# Mutating an antibody against a RidA family protein

The target is a RidA family protein: MKALAPQSIAAPFGHYSHGIAAGPVVVTSGQLALCPDGSIPEGVEAQADFVFAALRAILAEDGLDFSDVLRFSSFVTRREDMKGYMAARDRACAGLAVKPASTLMIVSGFTRPEFLVEIEALALRRG

The starting antibody Fv, with its heavy chain (HC) and light chain (LC) each numbered sequentially: VH: QVQLQQSGAELARPGASVKLSCKASGYDFTGYNLNWVKQRTGQGLEWIGEIRPRDGDTYYNEKFKGKATLTADKSSSTAYMQLSSLTSEDSAVYFCTRSHFSVKHGAFINDYWGQGTLVTVSA VL: QAVVTQESALTTSPGETVTLTCRSSTGARKLTPFLNWVQEKPDHLFTGLIGGPDYRFPGVPARFSGSLIGDKAALTITGAQTEDEAIYFCALYRRGKWVFGGGTKLTVL

The predicted pose of the binder on its target:
């Protein structure tokens, strides 16, 4: 079992890993839009773009990209934010021959009120 | 003004150990991975291993497991490689080089190299 | 494991355009985010040039460019100069490892 710990994104908030690779399976923790300098992008779409970029960094530690993702599970805090999230998701997946499976839920919130979206990925190591 | 400054040349006898250093400056040491690479005369480049200074996590080429030990000191922004049980096959120039995944460019970046440390193993 | 293959040597002249290539045994799918070009000049002077398909690192002359051509990564020097005589390595990141090609010796006559 191998922890995926990219140095280019903020450290985990506690005793967990950003990603875990084990056999054919790679999973990420849910990512929030916290920049390494402590700032948070304004608005759900900017936050989602940031979170997708963080997910790319985590998967890249194991040589994976979004073509290896089986599922994105995503959580927003407001119904009106679904459109901004979907715009970011569609850009992140635009070049993929096969789009990942998707779950999107509305939840009551995250660790700080400024966070509007959280996304996690399940991926498959191939070859 | 990113810089990776390596320690000076080493002359050692077979069976000894040496510890090489690589001092980083001009960037956030904990934001980047450091890699060690071996080059022998007439040979290509061999990747030895990688250290992630924020956590101290290490990855090794299987060929160098047991030969090389990588550590880092965040307070001095310095990475180290210890080579143990030296043989003539360990005579080479050893480089440190930094890498990271650039979130902005969506790519792994291997941009700066140290000047190299010559290790000579002779009886 | 992955094998990275490069031309062993190429010769060009000042002012000409030359292209070096790099192929991975693991295929072209992962070259874009994971392949880098590195220059070695005499006395072990290593300098990173390009990462991803086309990101030229700060300070690298504009005559160096990177691209994908078919199933290969390509490093193109447009208007080669005599100081470009060097050995050029590609480096591929895979699953916590870096794999280097054998290097291409570029001679500029």
């Amino acid at each position: 079992m191998k922890a995926l710990a990219p140095q280019s994104i903020a450290a985990p908030f506690g005793h967990y890993s950003h990603g875990i690779a084990a056999g054919p399976v790679v999973v990420t923790s849910g990512q929030l839009a916290l920049c390494p300098d402590g700032s948070i992008p304004e608005g759900v779409e900017a936050q989602a773009d940031f979170v997708f970029a963080a997910l790319r960094a985590i998967l890249a530690e194991d040589g994976l990209d979004f073509s290896d993702v089986l599922r994105f599970s995503s959580f927003v805090t407001r119904r009106e934010d679904m459109k901004g999230y979907m715009a970011a998701r569609d850009r992140a997946c635009a070049g993929l021959a096969v789009k990942p499976a998707s779950t999107l839920m509305i939840v009551s919130g995250f660790t700080r009120p400024e966070f509007l979206v959280e996304i996690e990925a399940l991926a498959l190591r191939r070859g | 003004q990113v810089q990776l400054q390596q320690s000076g040349a080493e002359l050692a006898r077979p069976g000894a150990s040496v510890k090489l250093s690589c001092k980083a400056s001009g960037y956030d040491f904990t934001g980047y991975n450091l890699n060690w690479v071996k080059q022998r005369t007439g040979q290509g480049l061999e990747w030895i291993g990688e250290i992630r200074p924020r956590d101290g996590d290490t990855y090794y080429n299987e060929k160098f497991k047991g030969k090389a030990t990588l550590t880092a000191d965040k307070s001095s922004s310095t990475a180290y490689m210890q080579l143990s049980s030296l043989t003539s096959e360990d005579s080479a120039v050893y480089f440190c080089t930094r890498s990271h995944f650039s979130v902005k460019h969506g790519a792994f970046i291997n941009d700066y190299w140290g000047q190299g440390t010559l290790v000579t193993v002779s009886a | 494991q992955a094998v990275v293959t490069q031309e062993s040597a190429l010769t060009t002249s000042p002012g000409e355009t030359v292209t070096l290539t790099c192929r991975s045994s693991t295929g072209a799918r992962k070259l874009t985010p994971f392949l880098n070009w590195v220059q070695e000049k005499p006395d072990h002077l290593f300098t990173g040039l390009i990462g991803g398909p086309d990101y030229r690192f700060p300070g690298v002359p504009a005559r160096f460019s990177g691209s994908l051509i078919g199933d290969k990564a390509a490093l193109t020097i447009t208007g080669a100069q005599t100081e470009d005589e060097a050995i050029y390595f590609c480096a591929l990141y895979r699953r916590g490892k870096w794999v280097f090609g054998g290097g291409t010796k570029l001679t500029v006559l």

None of these antibodies has been made or tested, so all structures and outcomes are predictions.

1. Does the HC F108Y + LC K30R variant hold the target as well as the starting design? Yes, and it is predicted to hold better. In CDR-H3, HC Tyr108 still rests on the target's helical Ala60 and Glu61, and its hydroxyl adds a hydrogen bond to Glu61. In CDR-L1, LC Arg30 keeps the lysine's salt bridge to target Asp68 but drops the one to Asp65. The new hydrogen bond may explain the gain, though neither mutation is tried alone. This variant becomes the parent.

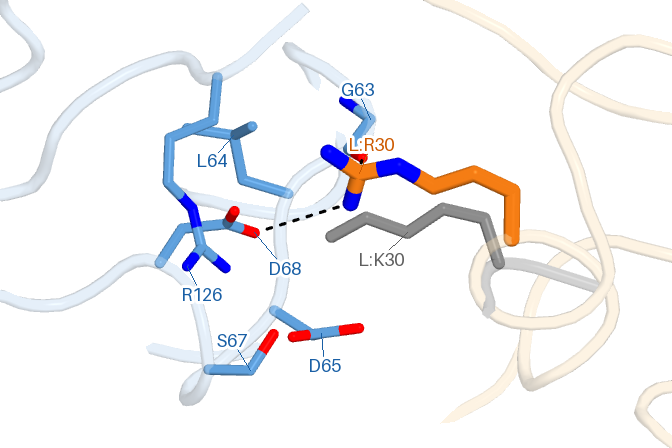
LC K30R near target Gly63, Asp65 and Asp68, with the old side chain gray, the new one orange and target residues blue. In every panel, a dashed line is a polar contact in that particular model; the description keeps to bonds found in a majority of the models.

2. What is HC Y32M + LC Y93R + LC R95G likely to do to binding? Likely diminish it. In CDR-L3, glycine at LC 95 gives up the arginine's packing on target Asp62 and Arg125. LC Arg93 forms a salt bridge with target Glu61, but HC Arg52 loses its own. These losses seem to outweigh the gains, including a backbone hydrogen bond from HC Met32 to target Gln7. The parent stays.

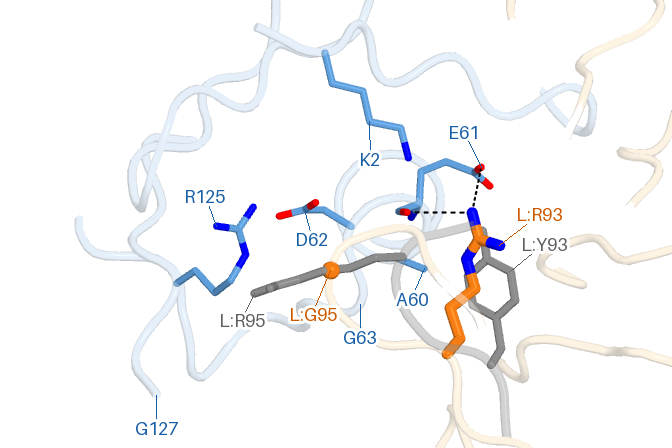
LC R95G and LC Y93R near target Lys2, Glu61, Asp62 and Arg125.

3. What is the net effect of HC V103L + LC G96F? A predicted gain in binding. HC Val103 packs only against target Ala53, while the longer leucine also reaches Ile9 and Phe50. LC Gly96 hardly meets the target, while phenylalanine lies against Lys2, Leu4 and Glu61. Both plausibly help by burying more nonpolar surface, and both are carried forward.

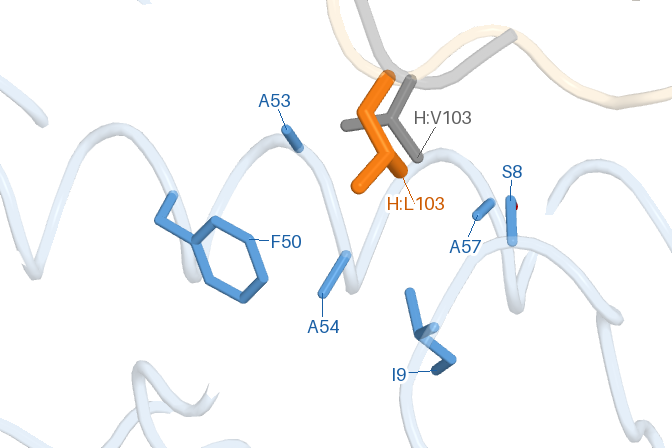
HC V103L among target Ile9, Phe50 and Ala53.

4. Does HC G31S + LC R94L leave binding unchanged? Yes, the prediction is about the same. Glycine and serine at HC 31 both just graze target Gln7 and Ser8, and neither residue at LC 94 makes a lasting contact. The parent stays.

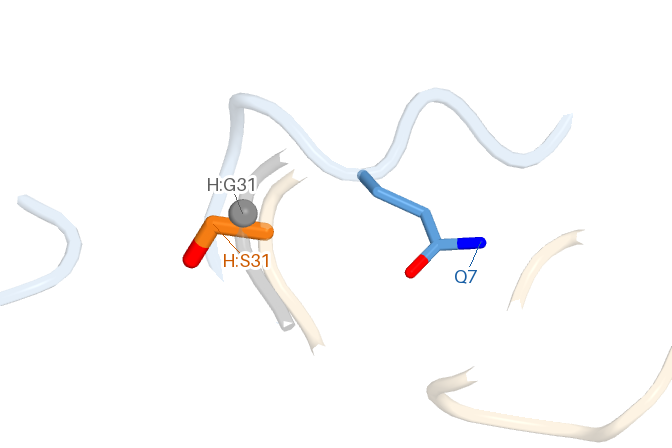
HC G31S beside target Gln7.

5. Which binds more strongly, the parent or HC D55N + LC P53A + LC Y93R? The variant is predicted to be stronger. Its own contacts don't explain why: HC Asn55 only brushes target Gln7, LC 53 stays off the interface, and LC Arg93 loses the tyrosine's hydrogen bond to the target's Glu61 backbone. The benefit may be indirect, since HC Tyr32, Asn33 and Arg54 all gain hydrogen bonds to target Gln7, although bonds to the target's Pro6 and Gly63 disappear. All three mutations join the parent.

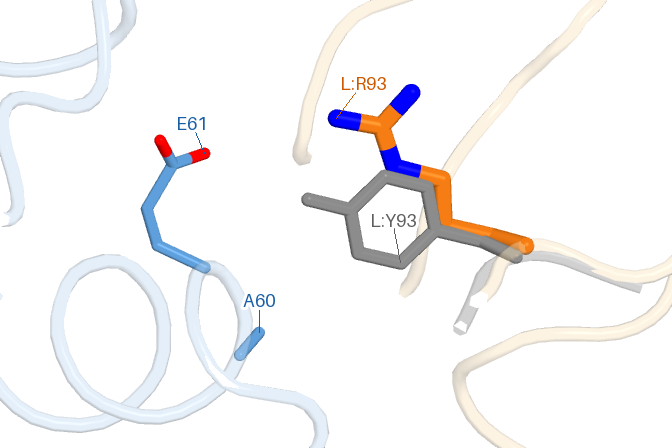
LC Y93R near target Ala60 and Glu61.

6. With HC Y108T + LC F96V, does the antibody hold on as well as before? No, its predicted grip weakens. HC Thr108 loses the tyrosine's packing and hydrogen bonds at target Ala60 and Glu61. LC Val96 leaves target Lys2 and scarcely reaches Glu61. These short, branched side chains apparently cannot span the gaps the rings fill, and neither is kept.

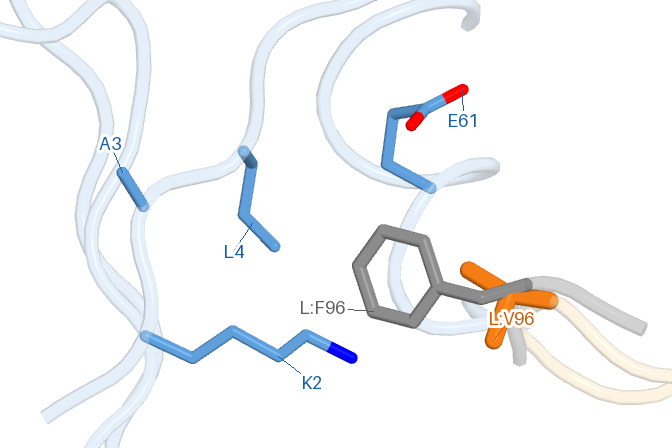
LC F96V near target Lys2, Leu4 and Glu61.

7. How is HC Y32L + LC R29W likely to affect binding? It will likely reduce it. HC Leu32 lacks the backbone hydrogen bond that the tyrosine makes to target Gln7. LC Trp29 removes a possible repulsion with target Arg126, but also the salt bridge to Asp68, and finds no stable contact instead. Either loss could be responsible, and the parent stands.

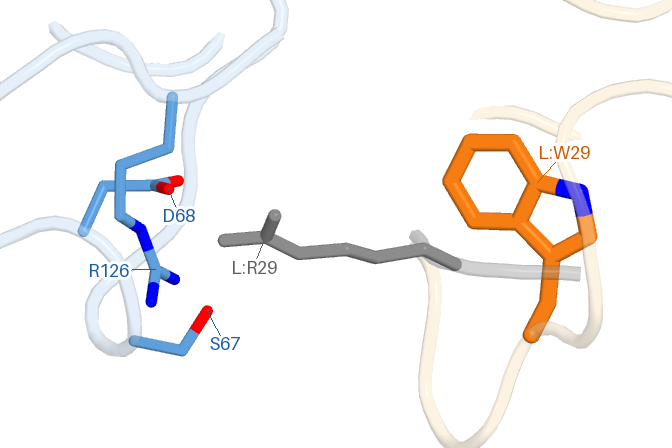
LC R29W near target Ser67, Asp68 and Arg126.

8. What is the net result of HC L103A + HC Y108R? A large predicted loss in binding. HC Ala103 retains only target Ala53, letting go of Ile9 and Phe50. HC Arg108 keeps a hydrogen bond to the target's Ala60 backbone, but loses the ring's packing and the bond to Glu61. The antibody shifts, and HC Arg52 and Arg54 lose contacts with target Gln7, which suggests that CDR-H3 helps position the other loops. Both mutations are dropped.

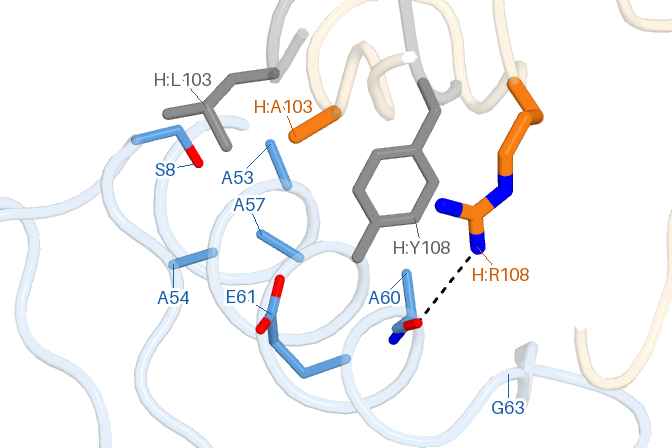
HC L103A and HC Y108R near target Ala53, Ala57, Ala60 and Glu61.

9. Is binding unchanged by HC R52K + LC R29E + LC F96G? No, predicted binding goes down. In CDR-H2, HC Lys52 reproduces the arginine's contacts, including the salt bridge to target Glu61. LC Glu29 swaps target partners, leaving Asp68 for Arg126 and Ser67. LC Gly96 gives up the ring's packing on target Lys2 and Glu61, and LC Arg95 loses its salt bridge to target Asp62. The missing ring is a plausible cause, consistent with round 6. The parent stays.

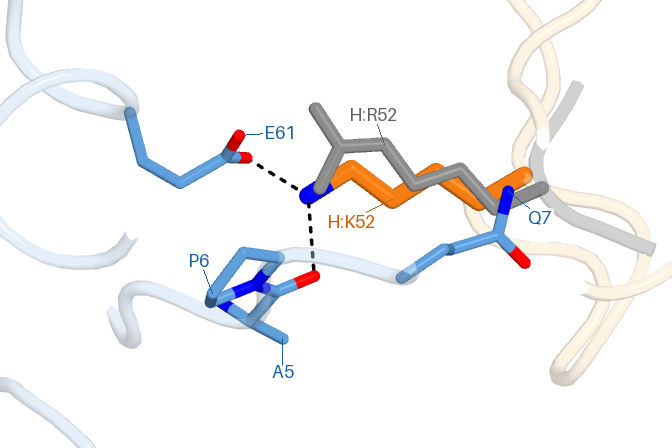
HC R52K near target Ala5, Gln7 and Glu61.

10. Rank HC P53R + HC L103M against the parent: which binds more strongly? The parent, by prediction, so it stays. Yet HC Arg53 adds a backbone hydrogen bond to target Gln7, and HC Met103 keeps leucine's partners while adding target Ser8 and Ala54. The contacts don't account for the result. Replacing a rigid proline and a compact leucine with flexible side chains may carry a cost.

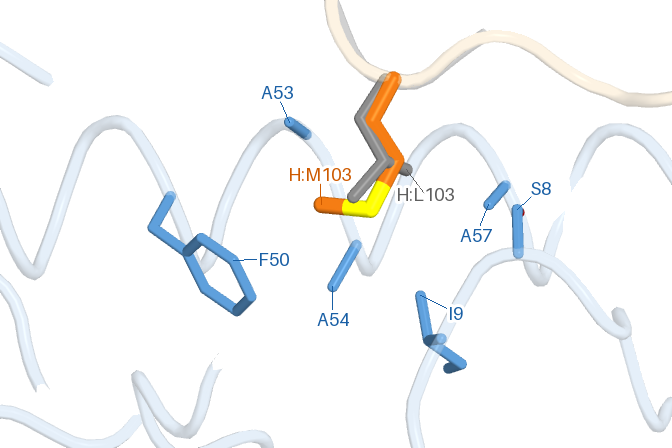
HC L103M among target Ser8, Ile9, Phe50, Ala53 and Ala54.

11. Does HC R54H + LC R93H + LC R95Q hold the target as well as the parent? No, it is predicted to hold far less well. HC His54 still packs on target Gln7 but loses the arginine's hydrogen bonds to Gln7 and Ile9. LC Gln95 stays against target Asp62 without a salt bridge, and LC 93 remains marginal. Arginine's reach and charge probably matter for the exposed backbone and the acidic side chain, respectively. Nothing is carried forward.

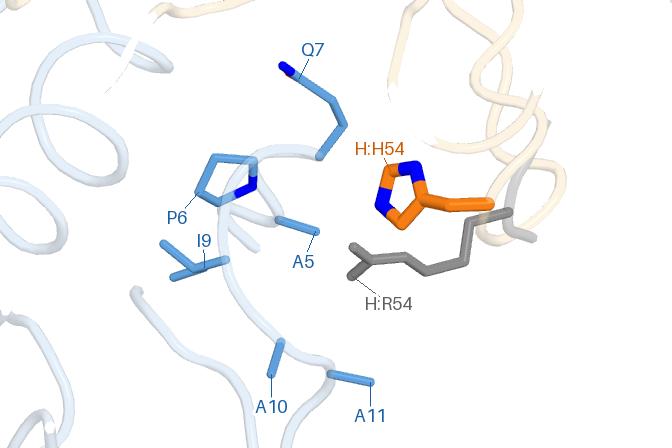
HC R54H beside the target loop from Ala5 to Ala11.

12. What should we expect from HC N55F + LC R30Y? Likely weaker binding. LC Tyr30 still packs on target Leu64 and Asp65 and hydrogen-bonds to Asp68, but the arginine's salt bridges to both aspartates are gone. HC Phe55 loses the asparagine's faint touch on target Gln7. The acidic patch seems to prefer a positive charge to a neutral ring, and the parent stands.

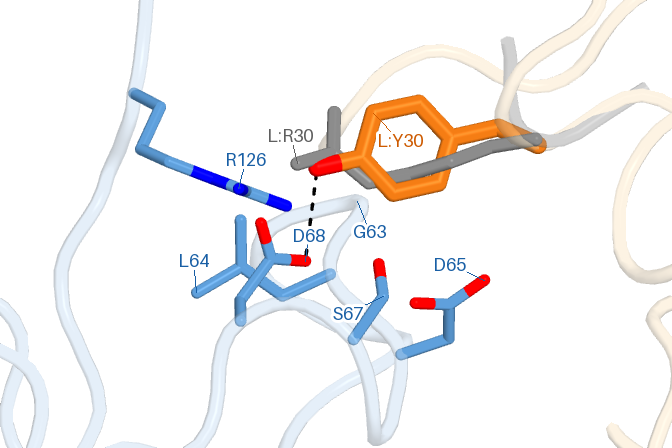
LC R30Y near target Leu64, Asp65 and Asp68.

13. What is the net effect of changing the parent by HC N33H + HC P53G + LC F34L? A predicted loss in binding. HC His33 lacks the asparagine's hydrogen bond to target Gln7, though HC Gly53 and Thr30 gain backbone bonds there. LC Leu34 loses the phenylalanine's packing on target Ala60 and Gly63, small residues that may suit a flat ring. As in round 10, removing HC Pro53 might also loosen its loop. The parent stays.

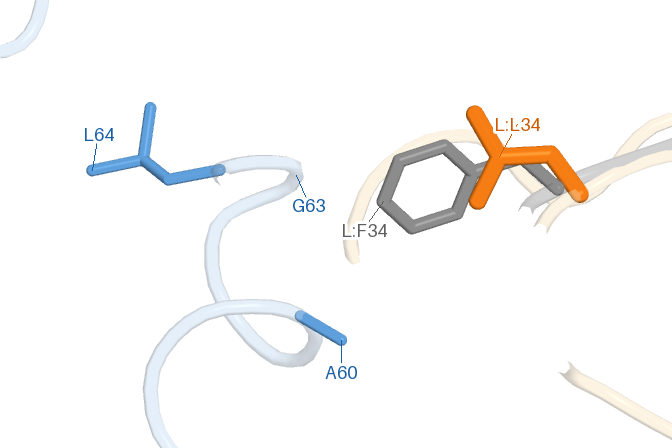
LC F34L near target Ala60, Gly63 and Leu64.

14. Does HC Y108F + LC R93D leave binding as it is? No, predicted binding falls sharply. HC Phe108 still packs on target Ala60 but loses the hydrogen bonds to Ala60 and Glu61. LC Asp93 makes no lasting contact, and its charge may be unwelcome where the arginine brushes target Glu61. The antibody shifts, and backbone hydrogen bonds between the HC and target Gln7 break. The two mutations' effects cannot be separated, and neither is kept.

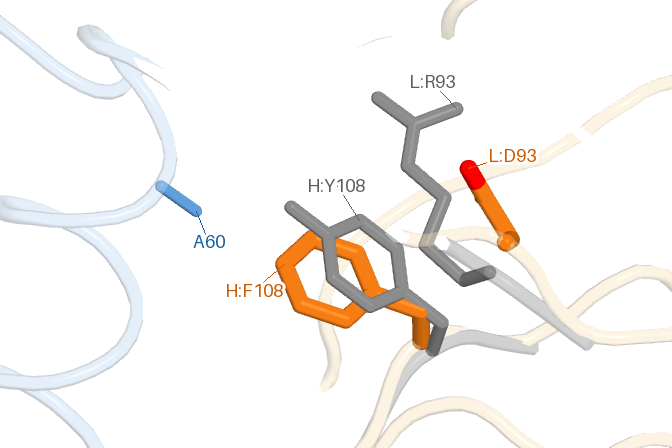
HC Y108F and LC R93D with target Ala60, the parent overlaid on the variant's pose.

The best design is the parent from round 5, predicted to bind far better than the start. It carries HC D55N + V103L + F108Y and LC K30R + P53A + Y93R + G96F.

Its sequence is: VH: QVQLQQSGAELARPGASVKLSCKASGYDFTGYNLNWVKQRTGQGLEWIGEIRPRNGDTYYNEKFKGKATLTADKSSSTAYMQLSSLTSEDSAVYFCTRSHFSLKHGAYINDYWGQGTLVTVSA VL: QAVVTQESALTTSPGETVTLTCRSSTGARRLTPFLNWVQEKPDHLFTGLIGGADYRFPGVPARFSGSLIGDKAALTITGAQTEDEAIYFCALRRRFKWVFGGGTKLTVL

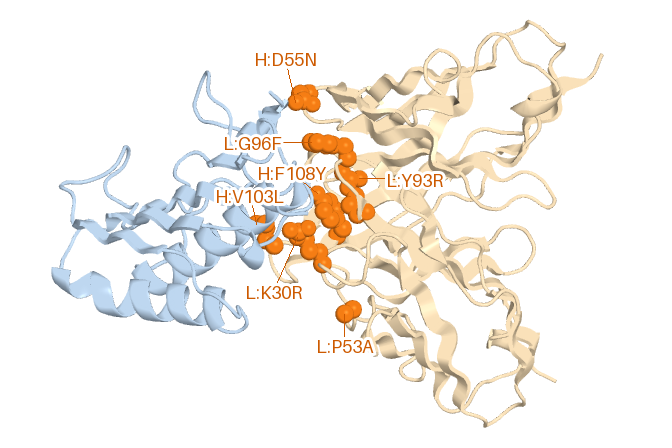
The final complex, with the target pale blue, the antibody pale orange and the mutated side chains as orange spheres.

What does this target want from a binder? Since the mutations come in groups, each preference is an inference. Along the target's helix, the predictions favor leucine at HC 103 against Phe50, Ala53 and nearby Ile9, and tyrosine at HC 108 to cover Ala60 and bond to Glu61. Phenylalanines complete the packing: LC 34 on target Ala60 and Gly63, LC 96 on Lys2 and Glu61, and HC 101, never varied, on Arg56, Ala57 and Ala60.

The target's loop around Gln7 appears to want hydrogen bonds, supplied by HC Tyr32, Asn33 and Arg54. Its acidic residues favor positive partners: HC Arg52 for Glu61, LC Arg95 for Asp62, LC Arg30 for Asp65 and Asp68, and LC Arg29 for Asp68. The predictions argue against shrinking the nonpolar anchors, neutralizing those arginines, replacing HC Pro53, or placing an acid at LC 93.